Scientist: A cysteine, the first of a Cys-X-X-Cys motif, marks the site on our target, a thioredoxin family protein from Halobacteria.

The target sequence is: MTANGGNGGGSLENERDKCGRSVPASVSDNPEKPLRVENADKLHEVIAAHGLVLVDCYTNGCTLCQAIEPVVGNVARATDATVVMVNPGNDLSLVERYNIRSVPTLLLFEDGNLVGRMADGFRGTDAVVAFVEETAS

The starting minibinder, 79 residues long, is: SAEAHRIINEVLGKAQAVFKSHGYRMSKGQMRRLMDAAEREVFRRAKAAGFTPRQAQAMFTFLRMQFDNYVYVERRRHQ

Predicted structure:
Amino acid sequence: MTANGGNGGGSLENERDKCGRSVPASVSDNPEKPLRVENADKLHEVIAAHGLVLVDCYTNGCTLCQAIEPVVGNVARATDATVVMVNPGNDLSLVERYNIRSVPTLLLFEDGNLVGRMADGFRGTDAVVAFVEETAS
Amino acid sequence: SAEAHRIINEVLGKAQAVFKSHGYRMSKGQMRRLMDAAEREVFRRAKAAGFTPRQAQAMFTFLRMQFDNYVYVERRRHQ
Repeated sequence: MTANGGNGGGSLENERDKCGRSVPASVSDNPEKPLRVENADKLHEVIAAHGLVLVDCYTNGCTLCQAIEPVVGNVARATDATVVMVNPGNDLSLVERYNIRSVPTLLLFEDGNLVGRMADGFRGTDAVVAFVEETAS
Repeated sequence: SAEAHRIINEVLGKAQAVFKSHGYRMSKGQMRRLMDAAEREVFRRAKAAGFTPRQAQAMFTFLRMQFDNYVYVERRRHQ
């Protein structure tokens, strides 16, 4: 059973249940699904509104981006990060500002600051969770 | 902008056509020369359209991302 052993929360579930399957509901405000944003302004609104944000930069037709999409969904459930997806083609200022040279690229923001980057192609859930947890304070 | 995307898509399309014309197989040196030519064309057209050098660089960087993905996909499909 995935972390979707229940959508959302329930009073009978542990907040940080990562054991086995049958995933409990969470009392966190973090969405279980990645958010999609259209441009830099919306991205920066999310970064400003949440303490820990993982940004998945993708492009249309990118096979590796498609493969990592379930991974970042799992990360949204397994960590305190708010997960956001953006296509930098919709706002090329993102390419310049964050030096995005490949996709998929994962960017980690903590309290509005870029604190980490992972641009190694496909990485599985455990690796991305470790990246988030080891990079965040 | 619409003009930036038009430039990117047209130059990208030409680069993709060259890659296809080589049977989806190009050496490292051939790829470098193809991307150098694409870069020069993007910068030329971006300048003519009034984009700054920084904007032209972002346009080429995004083109390169899309081209690299295209190559990755097509090599697997034709191999």

Colleague: Every structure and binding outcome here is computed, and none is measured.

Scientist: Binder Arg54 forms a salt bridge with target Glu96, and Tyr72, also on helix 3, rests against target Leu64. Would Arg54Phe+Tyr72Phe help or hurt?

Colleague: It is predicted to hurt, so we keep the starting design. No reliable pose emerges. Losing the charge pair is a plausible cause, but the two substitutions cannot be separated.

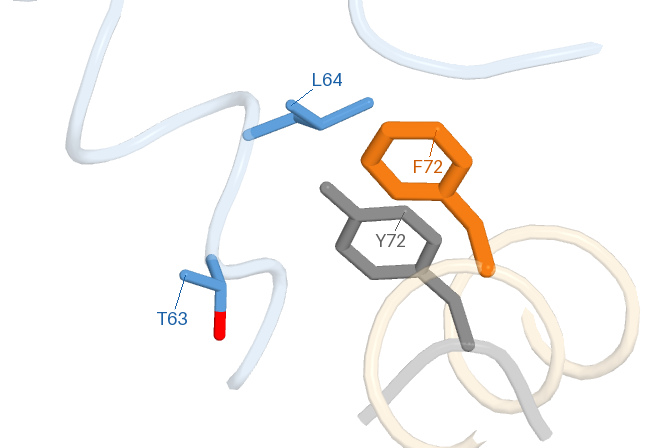
Tyr72Phe near target Thr63 and Leu64, with the old side chain gray, the new one orange and target residues blue. Each close-up shows one of several predicted models, with close polar atoms joined by dashes; only those that persist from model to model count as bonds in the text.

Scientist: What does Tyr72Asn alone, removing the ring beside target Leu64, do to complex formation?

Colleague: It is predicted to leave it about unchanged, and is not kept. Asparagine finds no lasting contact, suggesting that the ring contributes little.

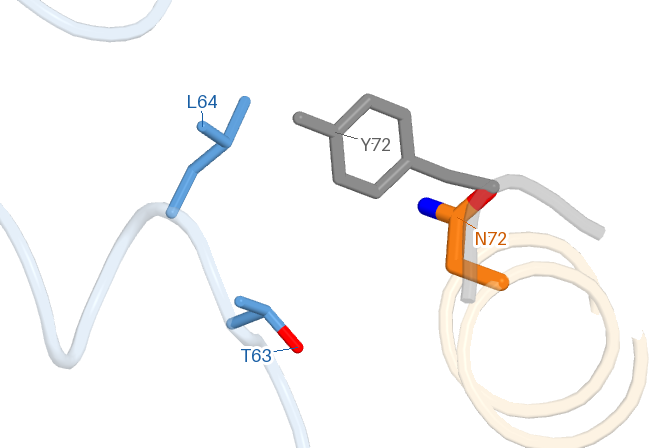
Tyr72Asn near target Thr63 and Leu64.

Scientist: Binder Met65, on helix 3, lies against the target loop from Ile100 to Val103. Is binding lower or higher after Met65Gln?

Colleague: Far lower in the prediction, so methionine stays. The mutant has no convincing placement. Probably a polar amide is poorly compensated for shedding water against this partly hydrophobic loop.

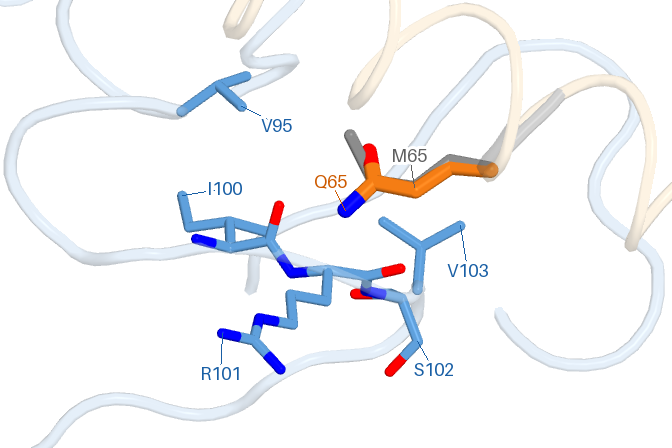
Met65Gln, overlaid on the earlier pose, near target Val95 and Ile100 to Val103.

Scientist: Binder Phe62, on helix 3, covers target Thr59, Gly89 and Leu92. What's the outcome of Phe62Tyr?

Colleague: No meaningful predicted shift, and phenylalanine stays. Tyrosine covers the same residues, while binder His5 settles against target Gly89. The added hydroxyl seems tolerated without being useful.

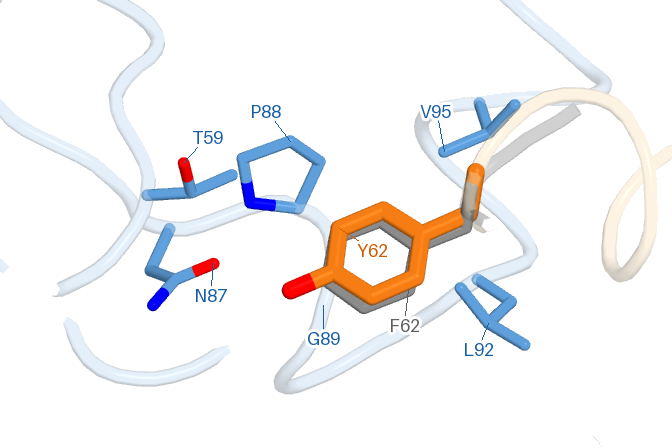
Phe62Tyr near target Thr59, Gly89 and Leu92.

Scientist: Binder His5, on helix 1, hydrogen-bonds to the target's Gly89 backbone, and Arg54 pairs with its Glu96. Does His5Phe+Arg54Glu bind less well?

Colleague: Yes, much less well as modelled, and it is dropped. Its pose is uncertain. Phenylalanine cannot make that hydrogen bond and glutamate may repel Glu96, so either could be responsible.

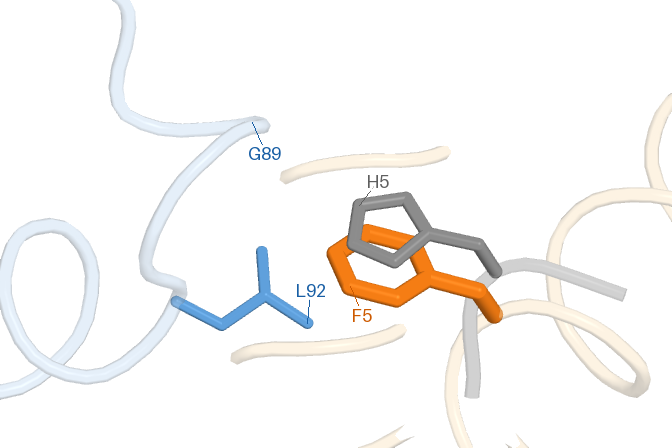
His5Phe near target Gly89 and Leu92.

Scientist: Binder Thr61, on helix 3, touches target Val95 and Arg101. Does Thr61Asp gain or lose affinity?

Colleague: It gains predicted affinity and becomes the best design so far. Aspartate forms a salt bridge with Arg101, while binder His5 and Ala58 gain packing against target Gly89 and Glu96, respectively. A better polar fit beside the loop may explain it, though charge need not be the reason.

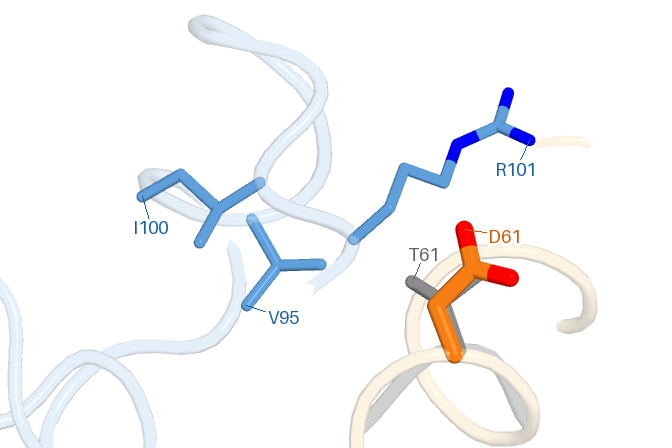
Thr61Asp near target Val95, Ile100 and Arg101.

Scientist: On that design's helix 3, Met59 grazes target Leu92 and Asn69 meets target Cys62. Would Met59Gln+Asn69His help or hurt?

Colleague: Hurt badly, by prediction, so neither is kept. No dependable pose remains. Histidine might crowd the cysteine's loop, but the methionine's loss could also matter.

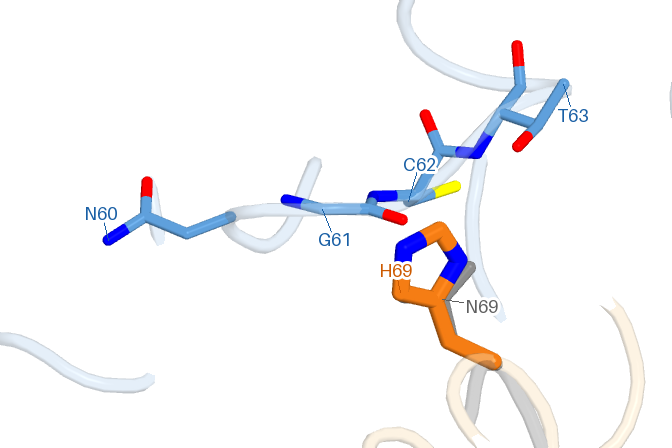
Asn69His, overlaid on the earlier pose, near target Asn60 to Thr63.

Scientist: Binder His5 now lies against target Gly89 and Leu92, retaining its backbone hydrogen bond. How does His5Met affect complex formation?

Colleague: It is predicted to be disfavoured, so histidine stays. Methionine only brushes those residues. The ring's combination of packing and hydrogen bonding appears to matter.

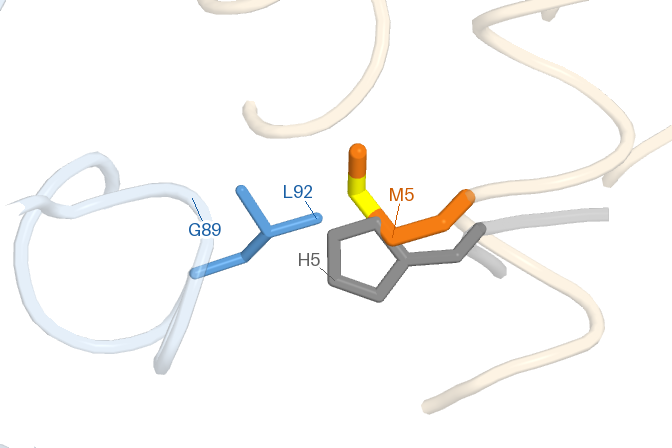
His5Met near target Gly89 and Leu92.

Scientist: Binder Asp61 pairs with target Arg101, and Tyr72 now leans on target Thr63. Is binding lower or higher after Asp61Glu+Tyr72Phe?

Colleague: Much lower, as computed, and the pair is discarded. Yet glutamate keeps the salt bridge and packs against Arg101, and phenylalanine still meets Thr63. The contacts do not explain this loss.

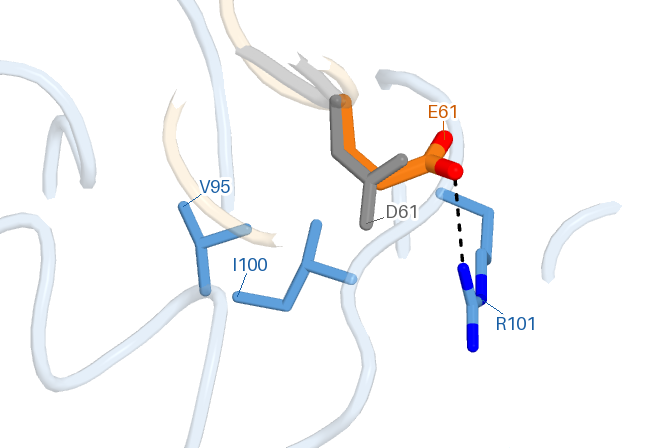
Asp61Glu near target Val95, Ile100 and Arg101.

Scientist: On binder helix 3, Gln66 skims target Thr59 and Asn60, and Val73 skims target Gly61 and Thr63. What comes of Gln66Glu+Val73Lys?

Colleague: A predicted improvement, and both carry forward. Glu66 hydrogen-bonds to Thr59, and Lys73 to the Gly61 backbone. Binder Asn69 gains contact with Gly61, while binder Phe62 loses Thr59. Turning glancing contacts into hydrogen bonds probably helps, though neither substitution can take sole credit.

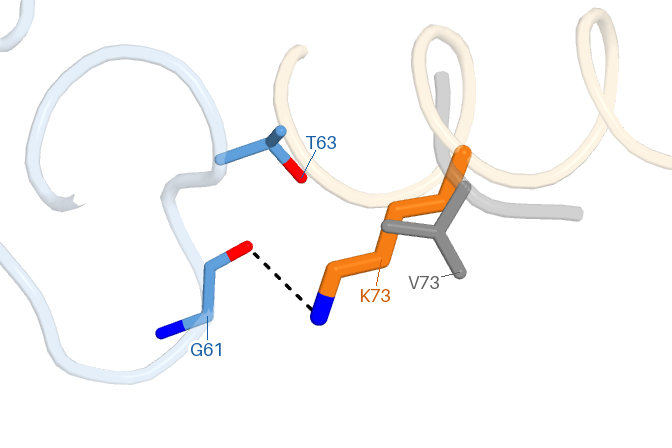
Val73Lys near target Gly61 and Thr63.

Scientist: Binder Ala4, on helix 1, just reaches target Leu92, and Arg54 still pairs with target Glu96. Does Ala4Phe+Arg54Tyr bind less well than the best design so far?

Colleague: Yes, far less well in the prediction, so it is dropped. The binder cannot be placed reliably. Added bulk at position 4, the missing salt bridge, or both could be at fault.

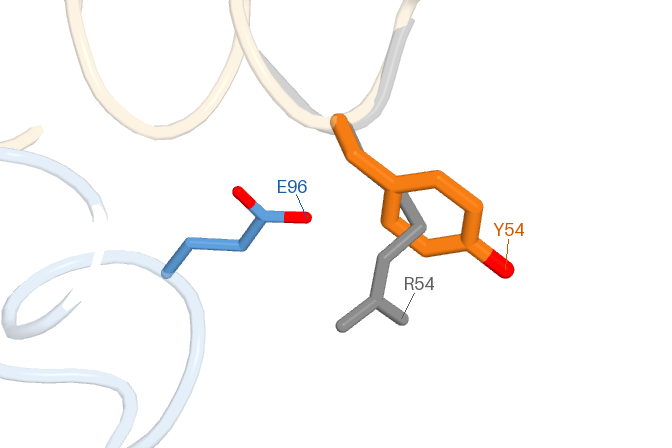
Arg54Tyr, overlaid on the earlier pose, near target Glu96.

Scientist: Binder Met65 now contacts target Val95 as well as Ile100 to Val103. Does Met65Ile gain or lose affinity?

Colleague: It gains modelled affinity, giving the best design so far. Isoleucine keeps the loop contacts and gives up Val95, while binder Phe62 picks up target Val95 and Thr59. A less flexible hydrophobic side chain may fit the loop while leaving room for the neighbouring ring.

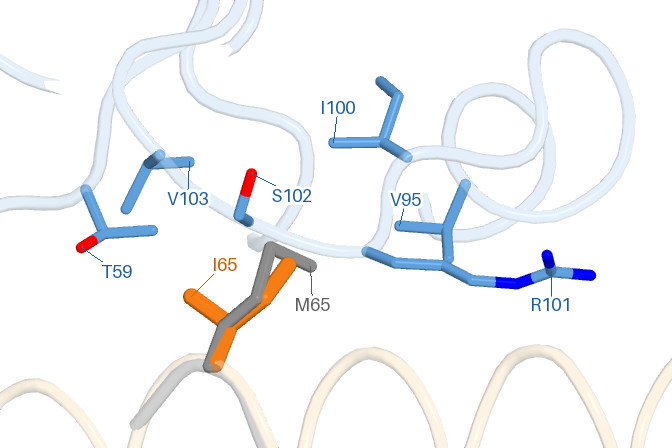
Met65Ile near target Thr59, Val95 and Ile100 to Val103.

Scientist: Binder His5 still holds target Gly89 and Leu92, and Arg54 holds target Glu96. Would His5Asn+Arg54Ser help or hurt?

Colleague: It is expected to hurt, and is not kept. Asparagine hardly reaches its partners, while serine touches and hydrogen-bonds to Glu96 without a salt bridge. Polarity alone seems insufficient at one or both positions.

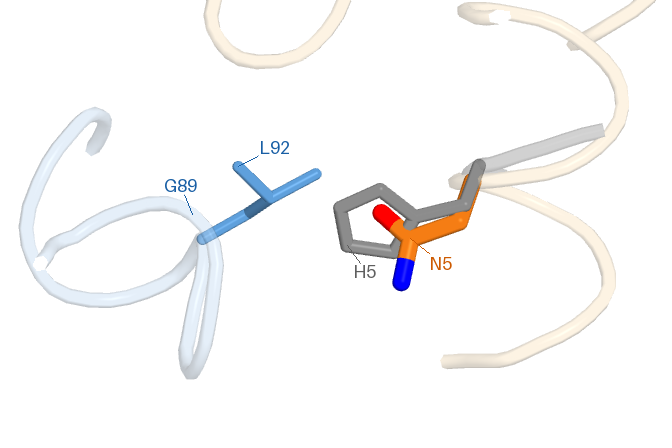
His5Asn near target Gly89 and Leu92.

Scientist: Binder Gln55, on helix 3, lightly touches target Glu96. What does Gln55Arg do to complex formation?

Colleague: It is predicted to be essentially unaffected, so glutamine stays. Arginine does form a salt bridge with Glu96, perhaps adding little because binder Arg54 already pairs with that charge.

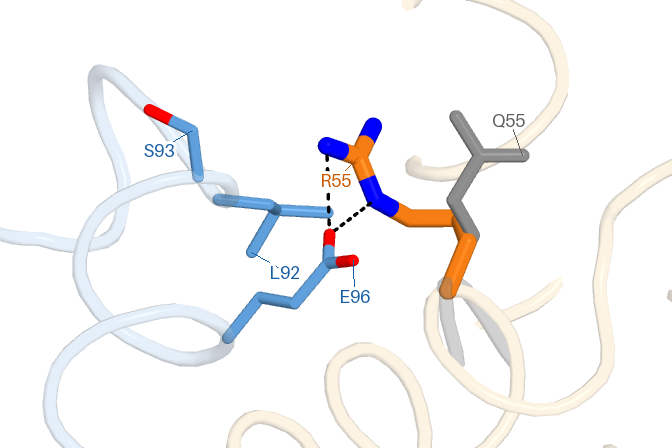
Gln55Arg near target Leu92, Ser93 and Glu96.

Scientist: Binder Arg44, on helix 2, has no persistent target contact. Is binding lower or higher after Arg44Ala?

Colleague: Neither; predicted binding is essentially the same, and arginine stays. Alanine also lacks a stable partner, as expected outside the interface.

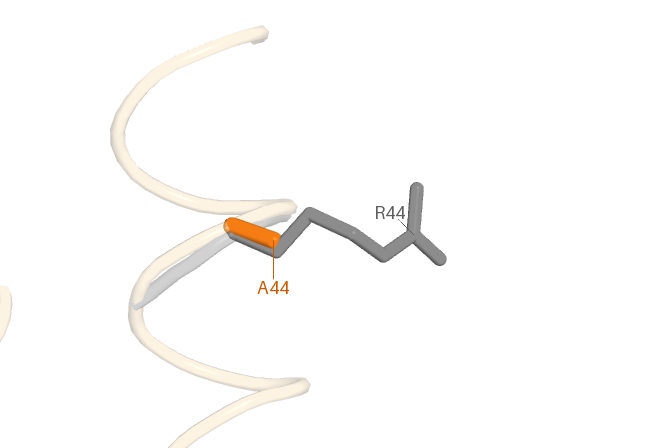
Arg44Ala, with no target residue close enough to draw.

Scientist: Binder Asp61 lies against target Arg101 in a salt bridge. What's the outcome of Asp61Gln?

Colleague: No meaningful computed shift, so aspartate stays. Glutamine touches target Val95, which binder Phe62 releases, and hydrogen-bonds to target Asn99 and the Ile100 backbone. These neutral contacts can apparently stand in for the salt bridge.

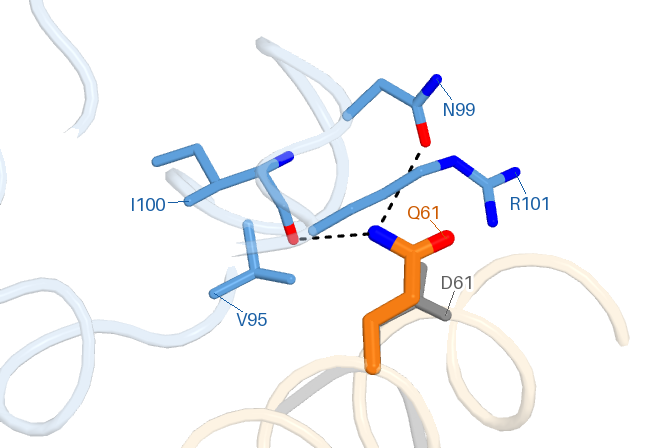
Asp61Gln near target Val95, Asn99, Ile100 and Arg101.

Scientist: Binder Arg54 pairs with target Glu96, while binder Asn69 hydrogen-bonds to target Thr59 and meets its Gly61 and Cys62. Does Arg54Glu+Asn69Ser bind less well?

Colleague: Yes, far less well as modelled, and it is discarded. Both new side chains make only faint contacts, although binder Lys73 regains a hydrogen bond to the Gly61 backbone. Repulsion from Glu96 and serine's shorter reach may both contribute.

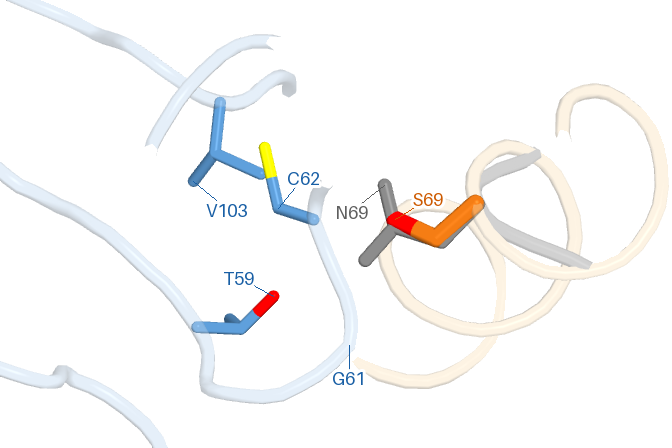
Asn69Ser near target Thr59, Gly61, Cys62 and Val103.

Scientist: Binder Ile65 sits on target Ile100 to Val103, and Asn69 on target Thr59, Gly61 and Cys62. Does Ile65His+Asn69Ser gain or lose affinity?

Colleague: It loses much of its predicted affinity and is not kept. No trustworthy pose emerges. Polarity at position 65 may be unwelcome, as with glutamine, but serine could share the blame.

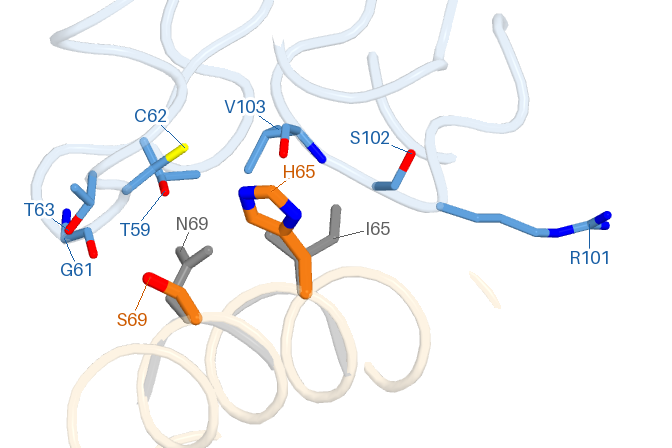
Ile65His+Asn69Ser, overlaid on the earlier pose, near target Thr59, Cys62 and Arg101 to Val103.

Scientist: Which design is best overall?

Colleague: The one carrying Thr61Asp+Met65Ile+Gln66Glu+Val73Lys. It is predicted to bind far better than the start, with a confidently modelled interface.

Its sequence is: SAEAHRIINEVLGKAQAVFKSHGYRMSKGQMRRLMDAAEREVFRRAKAAGFTPRQAQAMFDFLRIEFDNYVYKERRRHQ

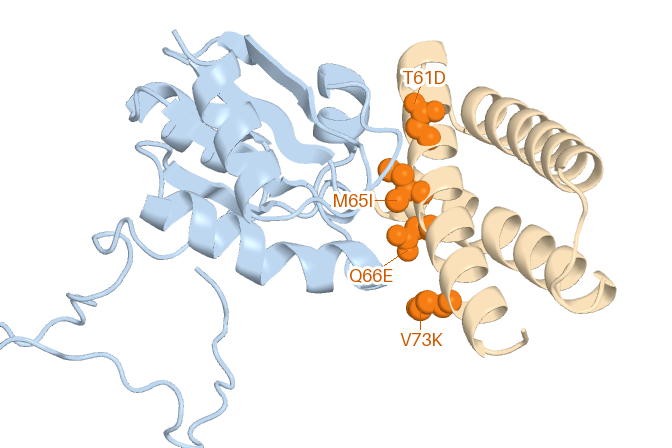
The final complex, with the target pale blue, the binder pale orange and side chains that differ from the start as orange spheres.

Scientist: So what does this target want from a binder?

Colleague: The predictions favour a hydrophobic centre on helix 3: an aromatic ring at binder position 62 over target Thr59, Gly89, Leu92 and Val95, and isoleucine at 65 against target Ile100 to Val103. Around it, they favour histidine at 5 for the target's Gly89 backbone, and aspartate or glutamine at 61 for its Arg101 loop.

Arginine at 54 facing target Glu96, asparagine at 69 beside target Cys62, and the binder pair Glu66 and Lys73 are also favoured, though only combined substitutions support them, and the Lys73 hydrogen bond comes and goes. The predictions argue against polar residues at 65, methionine at 5, combinations that replace Arg54 or Asn69, and Asp61Glu+Tyr72Phe. A second arginine for target Glu96 brings no evident gain.